Editing a nanobody against a NIPSNAP domain

The nanobody covers a helical, glutamate-rich surface on a NIPSNAP domain-containing protein from Candidatus Thorarchaeota. All structures and outcomes here are computed predictions, not measurements.

Target sequence: MAIYMLYRTKSKDEKSGELNELREEFEGIYKKYKVNIIGFWETADDPSEVYYISKYEDEADYKSTTDQLRSDERYAELTKKLEEVRLDFQAVKLTPLWIPE

Starting nanobody: QVQLQESGGGLVQAGGSLRLSCAASGTVSSISKMGWYRQAPGKEREFVATIKILGTTEYADSVKGRFTISRDNAKNTVYLQMNSLKPEDTAVYYCAVRLFRSPRPGYWGQGTQVTVSS

Backbone model:
Amino acid sequence: MAIYMLYRTKSKDEKSGELNELREEFEGIYKKYKVNIIGFWETADDPSEVYYISKYEDEADYKSTTDQLRSDERYAELTKKLEEVRLDFQAVKLTPLWIPE
Amino acid sequence: QVQLQESGGGLVQAGGSLRLSCAASGTVSSISKMGWYRQAPGKEREFVATIKILGTTEYADSVKGRFTISRDNAKNTVYLQMNSLKPEDTAVYYCAVRLFRSPRPGYWGQGTQVTVSS
Repeated sequence: MAIYMLYRTKSKDEKSGELNELREEFEGIYKKYKVNIIGFWETADDPSEVYYISKYEDEADYKSTTDQLRSDERYAELTKKLEEVRLDFQAVKLTPLWIPE
Repeated sequence: QVQLQESGGGLVQAGGSLRLSCAASGTVSSISKMGWYRQAPGKEREFVATIKILGTTEYADSVKGRFTISRDNAKNTVYLQMNSLKPEDTAVYYCAVRLFRSPRPGYWGQGTQVTVSS
């Protein structure tokens, strides 16, 4: 069964540029590990708050992919920088009830 | 829409120094990289240096150790300190900005002439 991860990050208002640059760097790593990013959004009229959703084919795909990411030195470096910029962070694991075509 | 205003070009003797400035205005929140390119007469435009918001820099091999790029994020302004100038550095220098998620620079300044006499 597909797994969807919803991530929310909020930064200080004056750090929205830094936040956006870091998320773009993460996109490079997501491409390297073929992470299926459904989308990346900012809250309307608030560039300091961003959301993204990643999809995994099943629990095994989720675990394998996240283990690879956590073992990547650049991913760890970017995560540390992100923690210095963010005020709030949430991660929610979702399973689909219905996905429209 | 991003507008770029360059300044600081001119004529200088070999071994001298110049500092270029470029201020961005308009939709500046979308800017990811700021940088400098140059074009000598009869040649293609070439990369010189770029700088990201968090300070990561990249330089062309031909200018490493002589040129320093810096950025004031609060003023949306990029600077190029050019030391130990050579006649080969003579060119029109263009400020450029890359927007987030774009593969290439999306906005260019009008250029400023740098002439290095021997």

Numbering runs sequentially along each chain rather than following an antibody scheme. Edited residues always belong to the binder, and the residues they touch belong to the target. Positions 27 to 32 lie in the binder's CDR1 loop, 52 to 56 in CDR2, and 98 to 101 in CDR3. Each variant is built on and compared with the running best, initially the starting nanobody.

Q: Binder S32 grazes target E21 and E24, while L54 lies against E18, E21 and L22, its backbone hydrogen-bonded to E21. Would S32T/L54W disrupt binding?

A: Yes, predicted binding is severely disrupted. The variant cannot be placed reliably on the target. Added bulk may be responsible, but neither edit is tested alone.

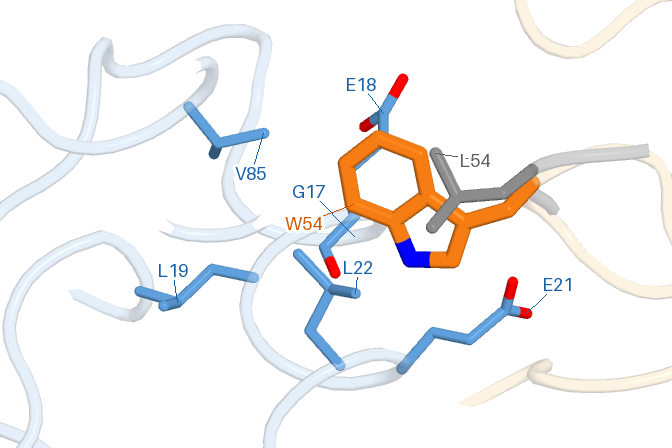
L54W overlaid on the earlier pose near E18, E21 and L22, with the old side chain gray, the new one orange and target residues blue. In every panel, a dashed line is a polar contact in that particular model; only those that persist from model to model count as bonds in the text.

Q: I53 rests on target G17, E18 and E21, also bonding to E21 through its backbone; T56 has no lasting contact. Is I53L/T56I a gain, loss or wash?

A: A large predicted loss, with no dependable binding arrangement. Both edits look mild, and the contacts do not explain the result.

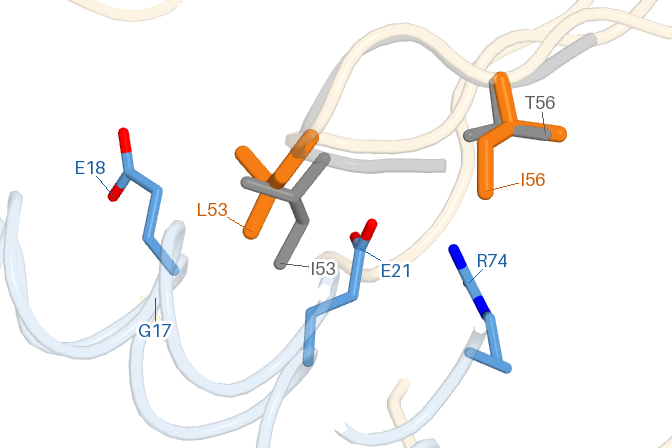
I53L/T56I with target G17, E18, E21 and R74.

Q: S30 has no steady partner, and L54 covers target E18, E21 and L22. Suppose we introduce S30R/L54Y: what happens to binding?

A: Predicted binding increases, making this the running best. R30 forms a salt bridge, a pairing of opposite charges, with target E42. Y54 keeps leucine's contacts, and binder S29 settles against P47. The new charge pair and the broader aromatic side chain could both contribute.

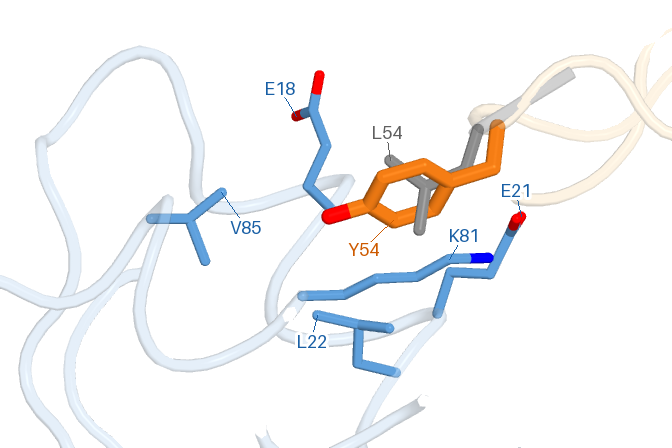
L54Y with target E18, E21, L22, K81 and V85.

Q: Y54 now covers that patch, and F100 leans on target G17, N20 and E21. Does Y54L/F100R improve or worsen binding?

A: It worsens it greatly in the prediction, leaving no credible pose. Leucine at 54 docks in the starting design, so suspicion falls on F100R: even beside acidic residues, a positive charge may not replace a ring's packing.

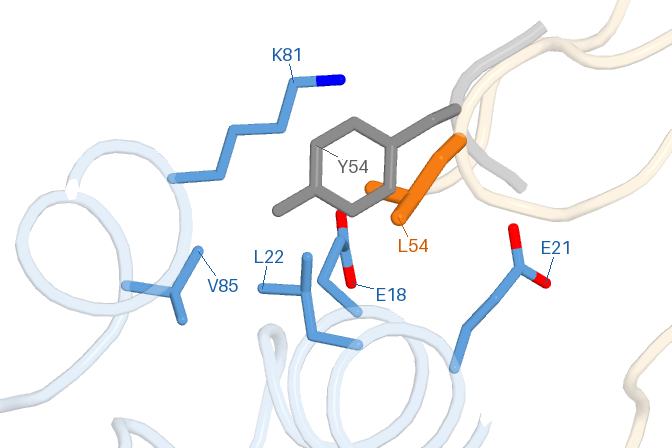
Y54L with target E18, E21 and L22.

Q: S29 touches target P47, Y54 sits on E18, E21 and L22, and R98 pairs with E24. How would binding shift with S29Y/Y54L/R98K?

A: It would likely weaken. Y29 and L54 preserve their predecessors' contacts and binder F100 reaches E24, but K98 finds no steady partner. The lost salt bridge or the smaller side chain at 54 could account for the decline.

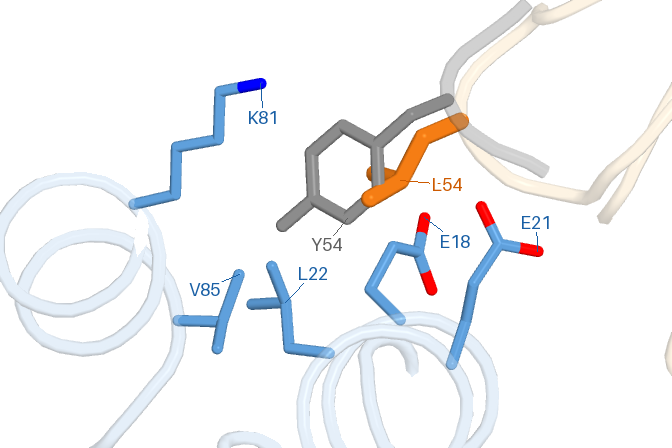
Y54L beside target E18, E21, L22 and K81.

Q: I53 and Y54 together cover target G17, E18, E21 and L22. Does I53N/Y54L make the association less stable?

A: Yes, the modelled association is far less stable. N53 adds hydrogen bonds to E21 and the backbone of G17, and binder framework residue N73 bonds to E18, but R98 loses E24. Extra hydrogen bonds need not pay, perhaps because polar groups must shed water to form them.

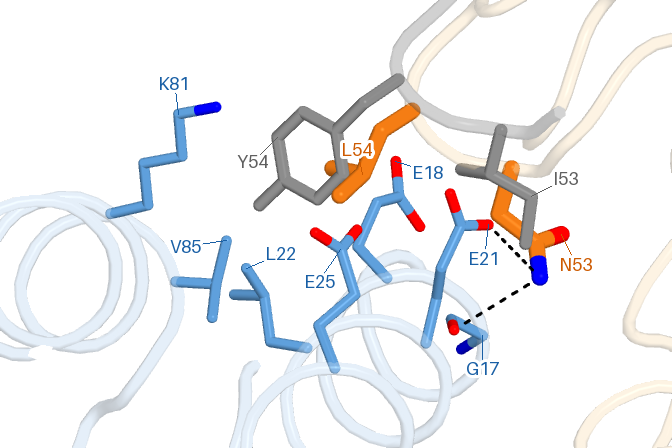
I53N/Y54L with target G17, E18, E21 and L22.

Q: Would I53R/Y54L, replacing the same pair over target G17, E18, E21 and L22, disrupt binding?

A: Yes, heavily, according to the prediction. R53 keeps the backbone bond to E21 but stops packing against it and forms no salt bridge. Binder N73 bonds to E18, while R101 loses a contact with target F40. Arginine seems to gain little from the nearby acids, though Y54L may share the blame.

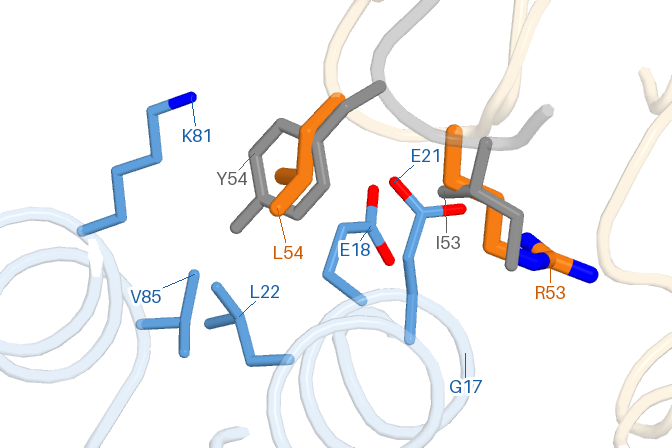
I53R/Y54L with target G17, E18, E21 and L22.

Q: S32 brushes target E21, and I53 lies on G17, E18 and E21. R101 bonds to E24 through its backbone, pairs with E27 and touches F40. Is S32H/I53R/R101Y a gain, loss or wash?

A: A steep computed loss, with no trustworthy placement. Removing the charge that pairs with E27 may hurt, but I53R also appears in the previous poor variant.

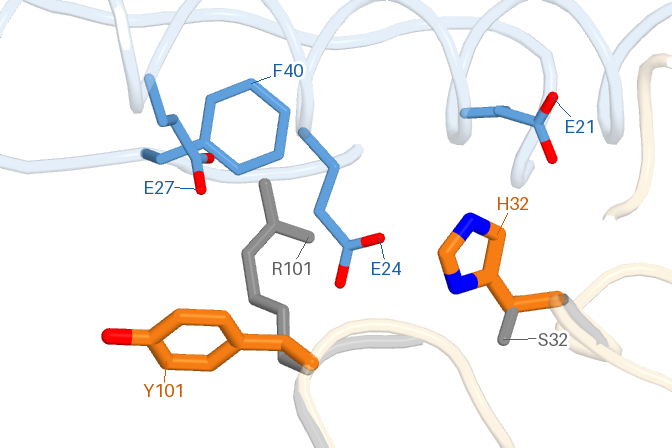
S32H/R101Y overlaid on the earlier pose, with target E21, E24, E27 and F40.

Q: K52 lies along target E21 and forms a salt bridge with E25; F100 rests on G17, N20 and E21. What happens to binding with K52Y/F100R?

A: Predicted binding falls sharply, and the complex is left uncertain. Tyrosine cannot supply lysine's charge and arginine lacks phenylalanine's ring, so either edit could be responsible.

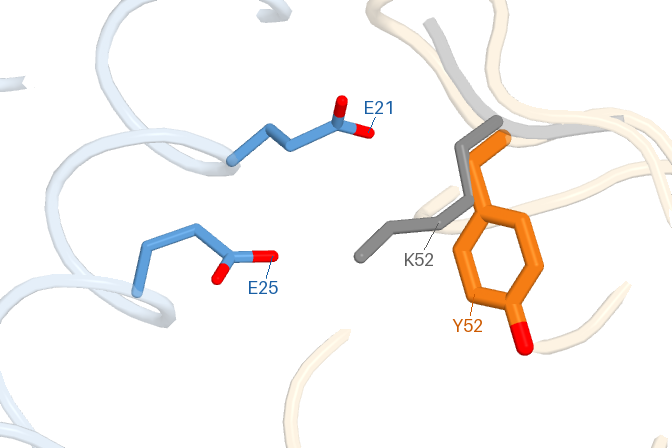
K52Y overlaid on the earlier pose, with target E21 and E25.

Q: K52 pairs with target E25, and R98 with E24. Does K52Y/R98S improve or worsen binding?

A: It is predicted to worsen it drastically, and no convincing pose emerges. Stripping these positive charges from a loop pair facing an acidic helix is the likely cause.

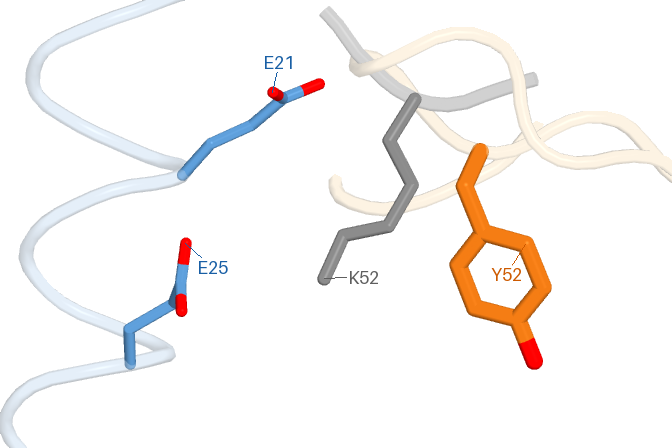
K52Y with target E21 and E25.

Q: I53 covers target G17, E18 and E21, and Y54 extends the coverage to L22. How would binding shift with I53S/Y54F?

A: It would probably weaken a great deal, as the model finds no reliable fit. Serine offers little packing surface and phenylalanine lacks tyrosine's hydroxyl; their effects cannot be separated.

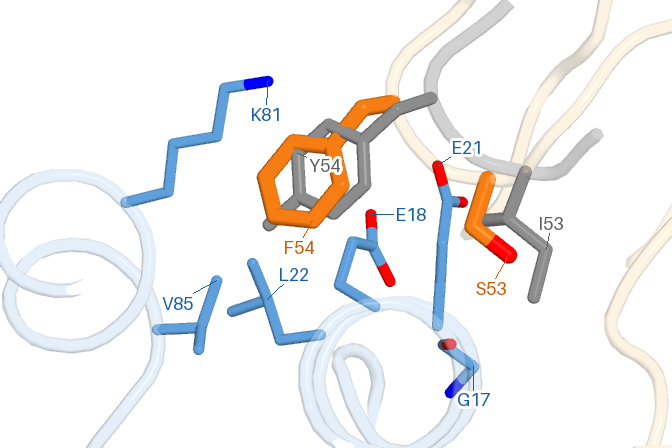
I53S/Y54F with target G17, E18, E21 and L22.

Q: S29 touches target P47, I53 rests on G17, E18 and E21, and R98 pairs with E24. Does S29G/I53H/R98Q make the association less stable?

A: No, it is predicted to become more stable, and this becomes the running best. The backbone of G29 hydrogen-bonds to S16. H53 keeps G17, E18 and the backbone bond, exchanging packing on E21 for a further hydrogen bond. Q98 has no steady partner, so the old salt bridge is dispensable here.

Elsewhere, binder R30 reaches P47, N73 bonds to E18 and F100 meets E24, while R101 gives up F40 and its backbone bond to E24. Glycine's flexibility may let CDR1 settle differently, though no single edit can be credited.

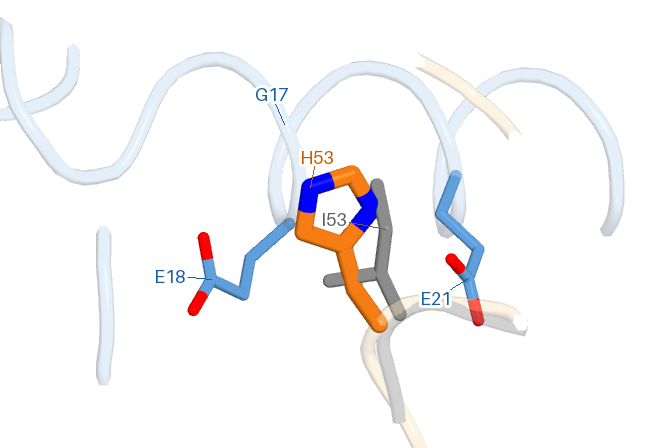
I53H with target G17, E18 and E21.

Q: R30 pairs with target E42 and touches P47, while Y54 now reaches K81 as well as E18, E21 and L22. Would R30Y/Y54M disrupt binding?

A: Yes, the predicted disruption is severe, with no well-defined complex. Losing a charge pair and the ring at 54 together plausibly removes too much support.

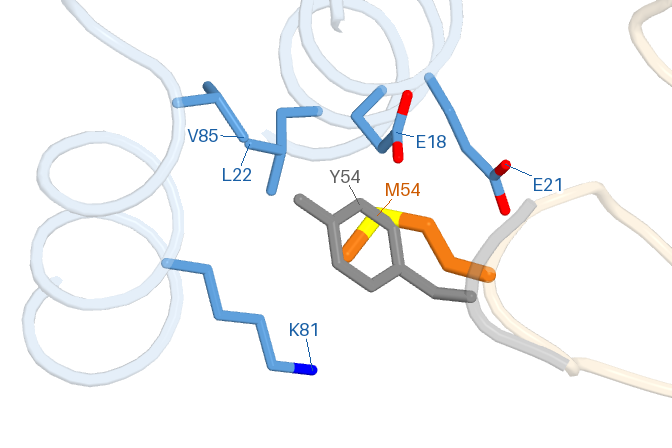
Y54M with target E18, E21, L22 and K81.

Q: Y54 spans target E18, E21, L22 and K81, and F100 spans G17, N20, E21 and E24. Is Y54F/F100Y a gain, loss or wash?

A: A large modelled loss. F54 retains tyrosine's contacts, whereas Y100 hydrogen-bonds to E42 and packs only against N20. Its hydroxyl may draw the ring away from the helix, although the hydroxyl missing at 54 could also matter.

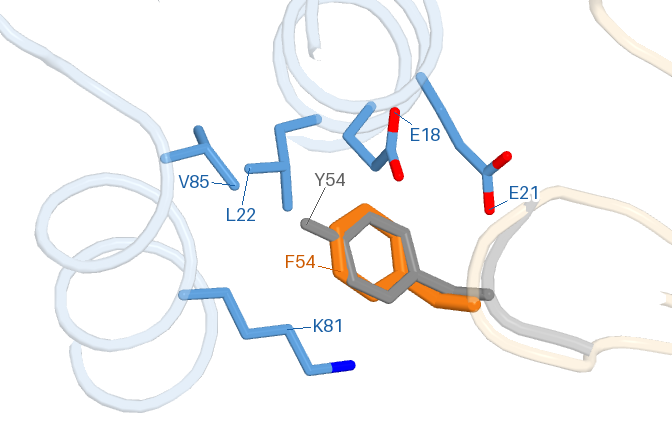
Y54F with target E18, E21, L22 and K81.

Q: H53 touches target G17 and E18 and bonds to E21, next to Y54 on E18, E21, L22 and K81. What happens to binding with H53Q/Y54W?

A: Predicted binding decreases greatly. Q53 packs against E21 but keeps only the backbone bond to it. W54 adds V85 and a hydrogen bond to the backbone of E18. The contacts look no poorer and leave the drop unexplained.

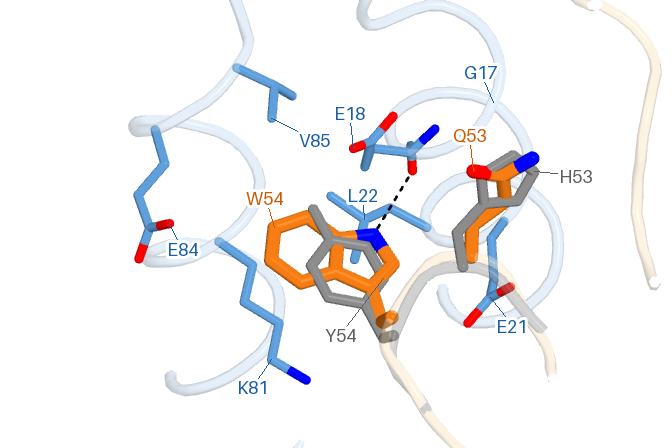
H53Q/Y54W with target G17, E18, E21, L22, K81 and V85.

Q: I31 only skims target G17, and S32 skims E21 and E24. Does I31M/S32K improve or worsen binding?

A: It improves it in the prediction, and the variant becomes the running best. M31 has no lasting contact, but K32 lies against E24 and forms a salt bridge with it. Binder T27 meets P47 and V28 meets E14, while H53 loses its extra bond to E21 and F100 leaves G17. Giving E24 a positive partner again is the likeliest benefit, though M31 may help shape the loop.

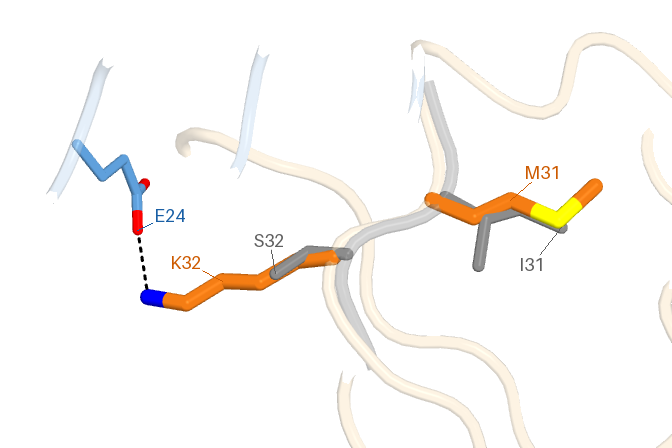
I31M/S32K with target E24.

Q: K32 pairs with target E24, and Y54 covers E18, E21, L22 and K81. How would binding shift with K32R/Y54S?

A: It would likely weaken dramatically. R32 keeps the salt bridge, but S54 only hydrogen-bonds to E21, with all its packing gone. Binder K52 also loses E25, and N73 loses E18. This suggests that bulk at 54 helps seat the neighbouring residues.

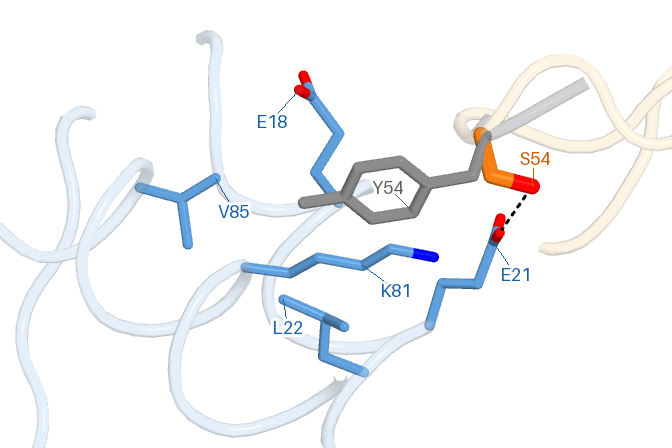
Y54S with target E18, E21, L22 and K81.

Q: The backbone of G29 bonds to target S16, R30 engages E42 and P47, and R101 now just grazes E24. Does G29R/R30Y/R101T make the association less stable?

A: Yes, far less stable by prediction, with no secure pose. As in the other R30Y variant, the charge facing E42 is gone, and arginine at 29 may also constrain the loop.

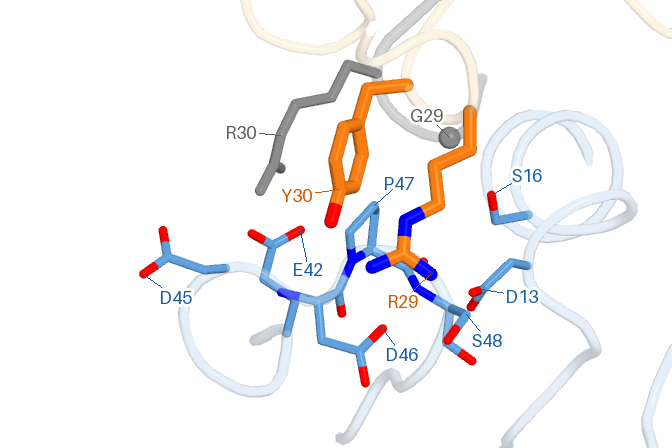
G29R/R30Y overlaid on the earlier pose, with target S16, E42 and P47.

The overall best is the I31M/S32K variant, which carries S29G/S30R/I31M/S32K/I53H/L54Y/R98Q relative to the start. Its interface is modelled with confidence, and its predicted binding is far better than the starting nanobody's.

Final sequence: QVQLQESGGGLVQAGGSLRLSCAASGTVGRMKKMGWYRQAPGKEREFVATIKHYGTTEYADSVKGRFTISRDNAKNTVYLQMNSLKPEDTAVYYCAVQLFRSPRPGYWGQGTQVTVSS

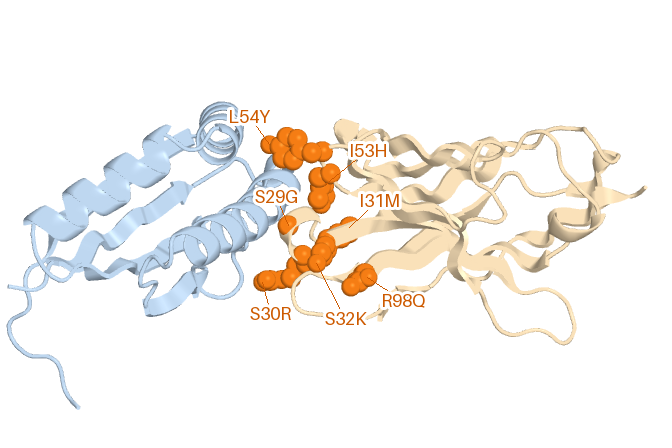
The final complex, with the target pale blue, the binder pale orange and side chains that differ from the start as orange spheres.

The predictions favor a binder that combines well-placed positive charges with rings laid against the target's helix. The charges are R30 facing target E42, K32 facing E24, and K52 facing E25. The rings are H53 over G17 and E18, Y54 over E18, E21, L22 and K81, and F100 over N20, E21 and E24. The backbones of 53 and 54 hydrogen-bond to E21. Around this core, binder G29 bonds to S16, T27 and R30 touch P47, V28 touches E14, and N73 bonds to E18.

The predictions disfavor replacing Y54 or F100, even with another aromatic, swapping R30 or K52 for tyrosine, and putting arginine at 53 or 100 merely because the surface is acidic. Since the edits all come in combination, these are tendencies: this target appears to want charge where it can reach a specific glutamate, and close packing in between.